# Stepwise changes to an antibody Fv against a C_GCAxxG_C_C family protein

The target was a C_GCAxxG_C_C family protein from an Oscillospiraceae bacterium.

Target sequence (residues cited without a prefix): MSKRDIAMAFHSQGFNCAQSVFLAFCEDFGVSKDLAATLSLPFGGGMGQMRETCGALTGAFMVLGLANKQNEAPTPQEKALCYEKVRSLAESFQAENSSMLCRELLALAQENNEKKNCHELVGYTAELLEKFLKNN

Starting Fv (heavy chain H: and light chain L:, each numbered sequentially): VH: EVQLVESGGGLVQPGGSLRLSCSASGFTFSFNHMHWVRQVPGKGLVWISFTAPFTDFKAYADSVRGRFIISRDNAKNTLYLEMNNLRGEDTAVYYCARLSYRYGDWGQGTLVTVSS VL: DIQLTQSPDSLAVSLGERATINCKSSQSLYMSSFGGNGLNWYQQRPGQPPRLLIHWASNRASGVPDRFSGSGFGTDFTLTITSLQAEDVAIYYCQQRRTPRLTFGQGTKLEIK

This is the structural model for those sequences.
Amino acid sequence: MSKRDIAMAFHSQGFNCAQSVFLAFCEDFGVSKDLAATLSLPFGGGMGQMRETCGALTGAFMVLGLANKQNEAPTPQEKALCYEKVRSLAESFQAENSSMLCRELLALAQENNEKKNCHELVGYTAELLEKFLKNN
Amino acid sequence: EVQLVESGGGLVQPGGSLRLSCSASGFTFSFNHMHWVRQVPGKGLVWISFTAPFTDFKAYADSVRGRFIISRDNAKNTLYLEMNNLRGEDTAVYYCARLSYRYGDWGQGTLVTVSS
Amino acid sequence: DIQLTQSPDSLAVSLGERATINCKSSQSLYMSSFGGNGLNWYQQRPGQPPRLLIHWASNRASGVPDRFSGSGFGTDFTLTITSLQAEDVAIYYCQQRRTPRLTFGQGTKLEIK
Repeated sequence: MSKRDIAMAFHSQGFNCAQSVFLAFCEDFGVSKDLAATLSLPFGGGMGQMRETCGALTGAFMVLGLANKQNEAPTPQEKALCYEKVRSLAESFQAENSSMLCRELLALAQENNEKKNCHELVGYTAELLEKFLKNN
Repeated sequence: EVQLVESGGGLVQPGGSLRLSCSASGFTFSFNHMHWVRQVPGKGLVWISFTAPFTDFKAYADSVRGRFIISRDNAKNTLYLEMNNLRGEDTAVYYCARLSYRYGDWGQGTLVTVSS
Repeated sequence: DIQLTQSPDSLAVSLGERATINCKSSQSLYMSSFGGNGLNWYQQRPGQPPRLLIHWASNRASGVPDRFSGSGFGTDFTLTITSLQAEDVAIYYCQQRRTPRLTFGQGTKLEIK
């Protein structure tokens, strides 16, 4: 099963967008599903329903954290590399979806059949992240 | 240091085809949208196409849609532009560019001349 | 597509004086996801590729002298060059990145009077 399908299945079970994306990848990095769901819960609804950054995308950022795991405080270079990965993922998300903000994405989906709803954004983001990780 | 080096330009007759390449170094190619931009000598900059770093998301200017094909090879850090059914108005210097929210890196350009 | 119109098309300014170049967009370039305007300025000296001067409407790129400044919001943007120097002779372009299909202004040729 693709990461897209796995994340969308979690979303159908009632997990929020951030949880759904993070759960699809967490065990690949040695994090249990229970811990992953706990840590990612606050980031749904654009971070606690504030409708800021899309939860699917913040869930993906948490996976990038695991992929760049450090046992010590990161050097400036290690931080810069991680942030570059964040920006790369965010730029791709923005280019294809017109926004990274939950409130704007919800409005677009409500008024345009061609724009992704939250469920589709979960699948899209999991797929984007999977391709990113395979190239990096 | 960021370097973008175009190659493959030259003289071609109308209706012909040409393939441009751009070799990239000094940055993580696989993180970045890559673009082709052209400039007719003595004229302004005209965006042609981009290709996304991870997906098959691409776009083309209307003047080249259906004739040009952008592609990339992330393993080789190389961007390509396949140009088909070339016309006189395609005569220009073609630039490879990394155009992001924070970056504006350009190659030196390669001249394509379409003439009988 | 978003259209960008620069004014003037050309200008001549004495050494040491100030040059002002305007860019008007057919649509707002404000990007709420990023808290800024997706408008860049480029300099192209004769025989050279473009060089990034300003990104996000007002942020100077690395290595760009502080005599170059950008300002504006939404649809109206300005590039200002103070204390004009001989090496500033170039064509200047604005470029939007609000949308994935990028567009450039037609260019403004700056000459020394």

All structures and binding outcomes described here were computed, not measured.

Step 1. H:T55V was made in the starting design, the initial template. H:Thr55, in CDR-H2, had formed a hydrogen bond with Glu96 on a target helix. The change appeared highly unfavorable to predicted binding and was dropped. The variant could not be placed on the target with confidence, so its contacts were unknown. Valine resembles threonine in shape but lacks the hydroxyl, which suggested that a polar group mattered beside this carboxylate.

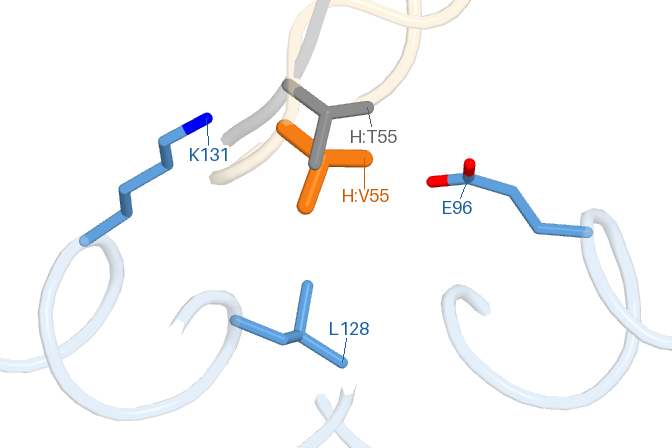
H:T55V near Glu96, Leu128 and Lys131, with the variant laid onto the template's pose, the old side chain in gray, the new one in orange and target residues in blue. Only one of the repeated predictions is pictured each time, with dashes for its possible hydrogen bonds; the text follows the consensus of the predictions, so the two can differ.

Step 2. H:R102Y altered CDR-H3, where the arginine had packed against the target's Arg87, bringing like charges together. Compared with the template, the change was predicted to enhance affinity, and the variant became the new template. H:Tyr102 still packed against Arg87. Elsewhere, H:His33 gained contact with Glu91, H:Tyr101 reached Gln94, and L:Arg97 formed a salt bridge with Glu91. The neutral ring probably relieved the repulsion and let neighboring residues settle against the helix.

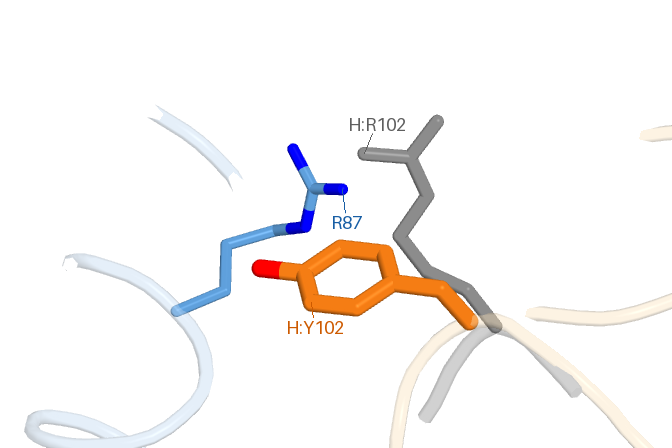
H:R102Y beside the target's Arg87.

Step 3. L:R98K exchanged one basic residue for another in CDR-L3, where the arginine had only grazed the target's Ser98. The modelled effect on target engagement was negligible, and the template was retained. The lysine made no lasting contact, consistent with a peripheral position that contributed little with either side chain.

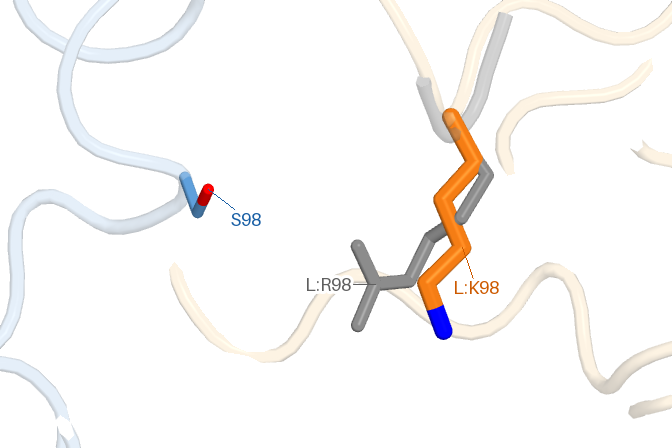
L:R98K near the target's Ser98.

Step 4. L:P100L replaced a CDR-L3 proline that had rested on Ala95. Given this change, the variant was expected to fall far short of the template in binding, and it was discarded. The leucine still touched Ala95, but in the other chain H:Phe54 lost contact with Leu89, Lys131 and Asn135. Proline may have held the loop in shape, or the bulkier leucine may have shifted the whole Fv on the target.

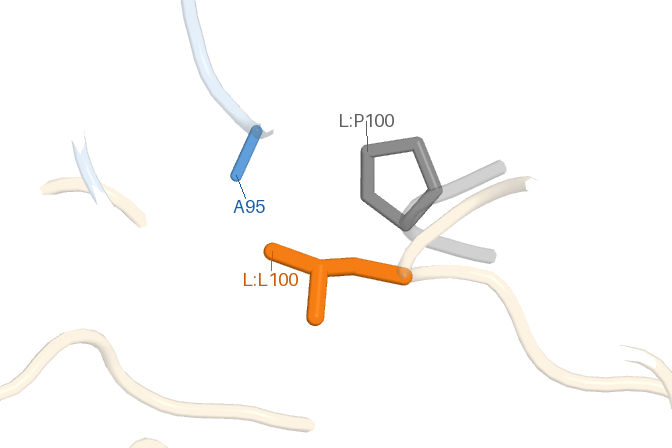
L:P100L beside the target's Ala95.

Step 5. H:F54H+H:Y101N changed two aromatic residues. H:Phe54, in CDR-H2, had packed against Leu89, Leu128, Lys131, Phe132 and Asn135, and H:Tyr101, in CDR-H3, against Glu91 and Gln94. The pair seemed unfavorable to computed binding and was not kept. H:His54 hydrogen-bonded to Ser88 but retained packing only with Leu128 and Phe132. H:Asn101 had no stable contact, and H:His33 lost Glu91. Reduced nonpolar packing was a plausible cause, although the two changes could not be judged separately.

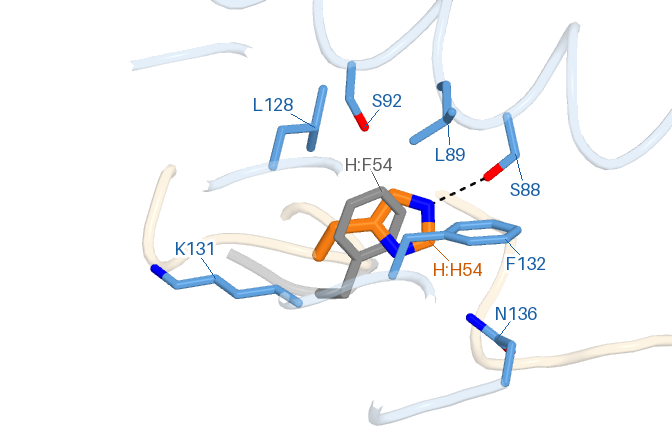
H:F54H among the target's Ser88, Leu89, Ser92, Leu128, Lys131, Phe132 and Asn136.

Step 6. H:F57Y added a hydroxyl to a CDR-H2 ring that had lain against Ala95 and Glu96. It was predicted to preserve affinity, and the template stayed as it was. The tyrosine packed against the same residues without forming a hydrogen bond, so the shared ring was probably what counted.

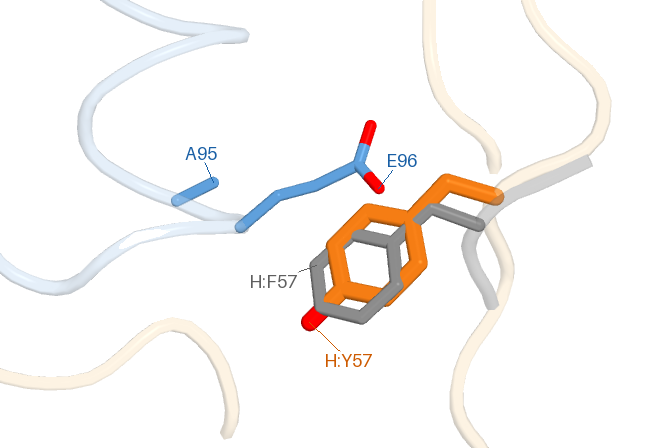
H:F57Y beside the target's Ala95 and Glu96.

Step 7. L:F34N altered CDR-L1, where the phenylalanine had packed against Gln94 and against Met100 in a target loop. Predicted engagement was comparable to the template's, and the change was not adopted. The asparagine gave up that packing and hydrogen-bonded to Gln94, while L:Met31 lost its contact and L:Ser33 its hydrogen bond with the same glutamine. The new bond may have roughly offset these losses.

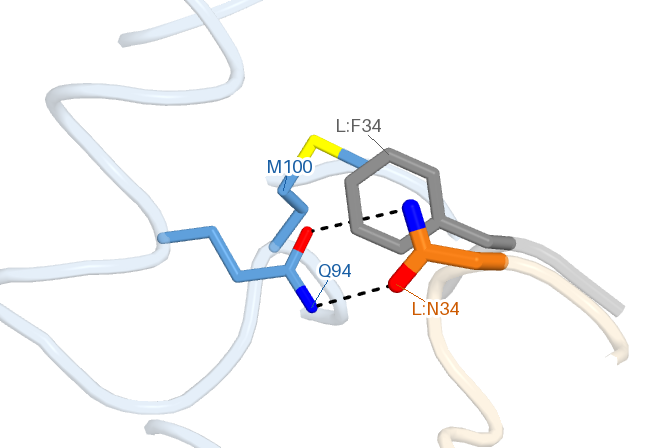
L:F34N beside the target's Gln94 and Met100.

Step 8. H:F31L+L:F34Y changed the first CDR of each chain. H:Phe31 had packed against Glu84, Lys85, Ser88, Phe132 and Asn136, with a backbone hydrogen bond to Ser88, and L:Phe34 had touched Gln94 and Met100. With both changes, the variant was expected to surpass the template in binding, and it became the template. Both new residues reproduced their predecessors' contacts, which therefore did not explain the gain. Neither change was tested alone, so neither could be given the credit.

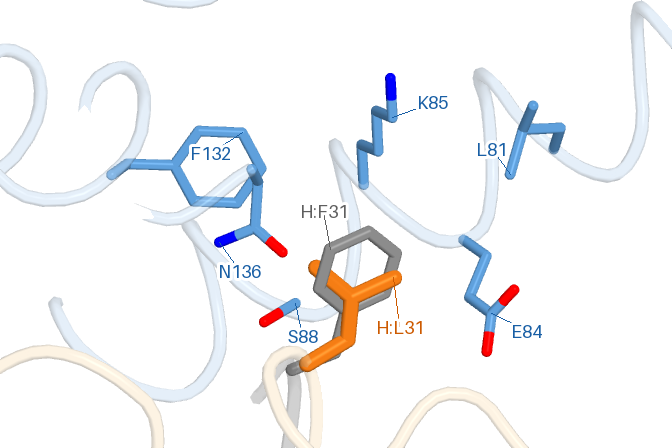
H:F31L among the target's Leu81, Glu84, Lys85, Ser88, Phe132 and Asn136.

Step 9. H:K58I replaced a CDR-H2 lysine that had no persistent contact with the target. The change appeared inconsequential for predicted binding and was left out. The isoleucine also stayed clear of the target, which probably explained why removing the charge mattered so little.

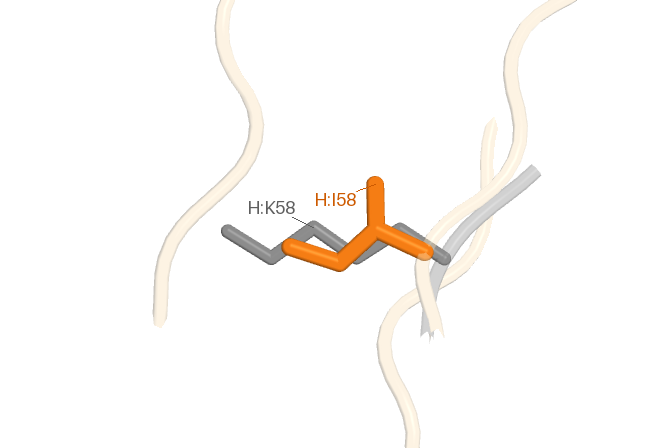
H:K58I, with no target residue near enough to be drawn.

Step 10. H:Y101F removed the hydroxyl from the CDR-H3 tyrosine that had packed against Glu91 and Gln94. Relative to the template, affinity was predicted to be maintained, and the tyrosine was kept. The phenylalanine held on to Glu91 but not Gln94, suggesting that the ring's contact with Glu91 was the more useful one.

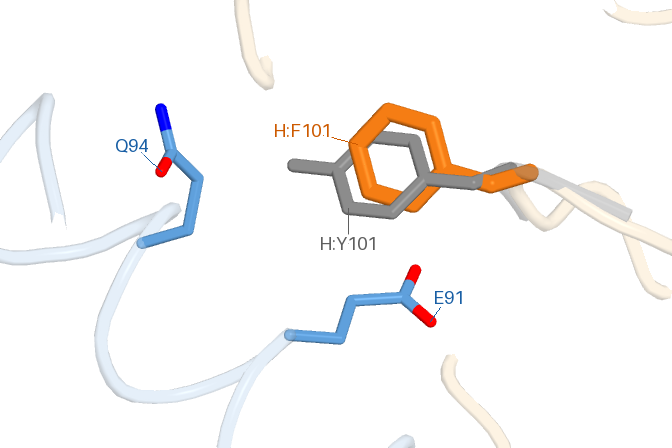
H:Y101F beside the target's Glu91 and Gln94.

Step 11. H:L31Y+H:Y101N changed the leucine that had touched Glu84, Lys85, Ser88, Phe132 and Asn136, and the tyrosine that had touched Glu91 and Gln94. Modelled engagement was reduced, and both changes were dropped. H:Tyr31 kept the leucine's contacts, including the backbone bond to Ser88, and H:Tyr103 gained a hydrogen bond to Arg87. As in step 5, H:Asn101 was out of contact. Loss of this ring was thus the likelier cause, though it was never isolated.

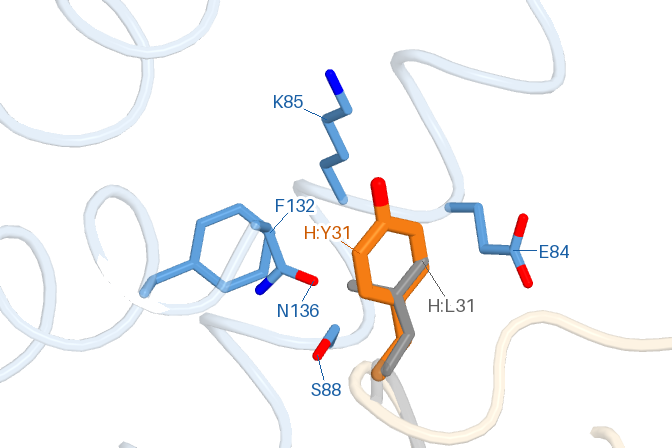
H:L31Y among the target's Glu84, Lys85, Ser88, Phe132 and Asn136.

Step 12. H:F57K put a positive charge in place of the ring that had covered Ala95 and Glu96. The variant was expected to bind less well than the template and was set aside. The lysine formed a salt bridge with Glu96 but lost the packing. Surface salt bridges compete with water, and this one apparently did not repay the loss of nonpolar contact.

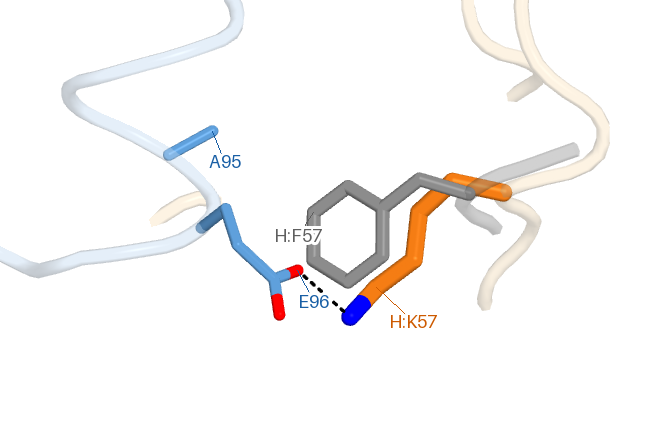
H:F57K beside the target's Ala95 and Glu96.

Step 13. H:F54V shortened the side chain that had packed against Leu89, Leu128, Lys131, Phe132 and Asn135. The change seemed favorable to predicted binding and was carried into the template. The valine no longer reached the leucines but retained Lys131, Phe132 and Asn135, and H:Ser30 gained a hydrogen bond to the Asn135 backbone. A compact nonpolar group may have let the heavy chain sit closer to the target's C-terminal end, without the polarity of the histidine in step 5.

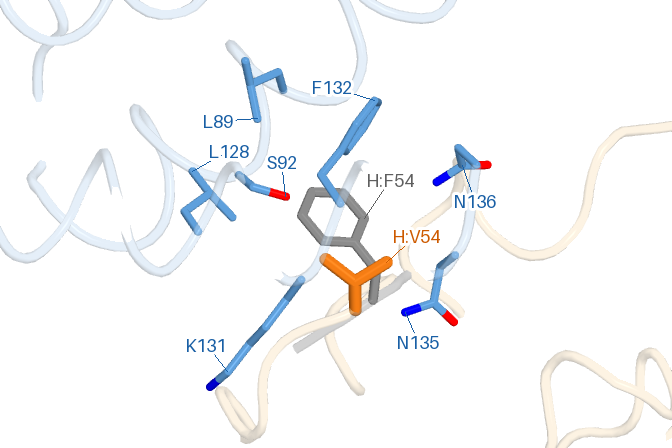
H:F54V among the target's Leu89, Ser92, Leu128, Lys131, Phe132, Asn135 and Asn136.

Step 14. H:F57H substituted an imidazole for the phenyl ring lying on Ala95 and Glu96. Compared with the template, it was predicted to reduce affinity and was not retained. The histidine touched the same residues, so contacts alone did not account for the decline. Together with steps 6 and 12, the result suggested a preference for a larger, less polar ring.

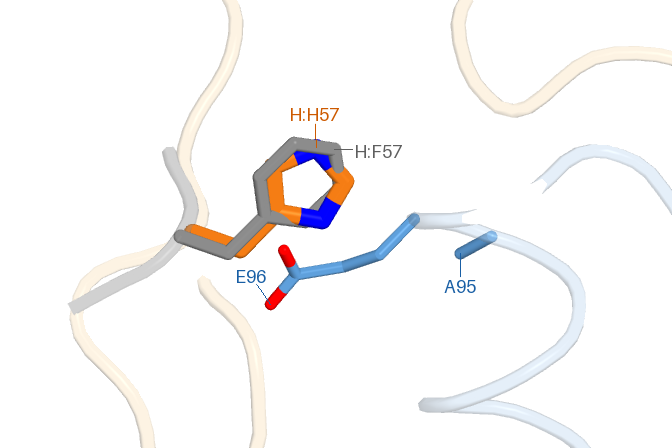
H:F57H beside the target's Ala95 and Glu96.

The best design was the template from step 13, carrying H:F31L+H:F54V+H:R102Y+L:F34Y. It was predicted to bind far better than the starting Fv, and its interface was modelled with confidence.

Final sequence: VH: EVQLVESGGGLVQPGGSLRLSCSASGFTFSLNHMHWVRQVPGKGLVWISFTAPVTDFKAYADSVRGRFIISRDNAKNTLYLEMNNLRGEDTAVYYCARLSYYYGDWGQGTLVTVSS VL: DIQLTQSPDSLAVSLGERATINCKSSQSLYMSSYGGNGLNWYQQRPGQPPRLLIHWASNRASGVPDRFSGSGFGTDFTLTITSLQAEDVAIYYCQQRRTPRLTFGQGTKLEIK

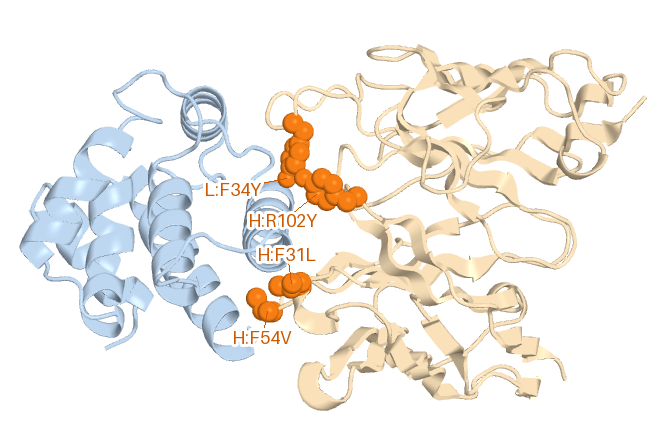
The final complex, with the target in pale blue, the Fv in pale orange and side chains that differ from the start as orange spheres.

Along the helical face from Glu84 to Glu96, the predictions favored uncharged packing: H:Tyr102 against Arg87, a tyrosine or phenylalanine at H:101 against Glu91, either of those rings at H:57 over Ala95 and Glu96, and L:Pro100 on Ala95. Near Phe132, they favored a small nonpolar residue at H:54, while H:Leu31 was supported only in combination with L:Tyr34. They also favored retaining H:Thr55, although its bond to Glu96 was not seen in the final model.

Polar contacts completed the interface but were not varied directly. L:Arg97 paired with Glu91, H:Ser30 and the framework residue H:Asn74 bonded to the target's C-terminal end, L:Ser32 bonded to Glu104, and L:Ser33 bonded to Gln94, Ser99 and the Met100 backbone. H:58, L:34 and L:98 tolerated the changes tried. The predictions argued against a positive charge facing Arg87, valine at H:55, leucine at L:100, lysine or histidine at H:57 and, less certainly, asparagine at H:101.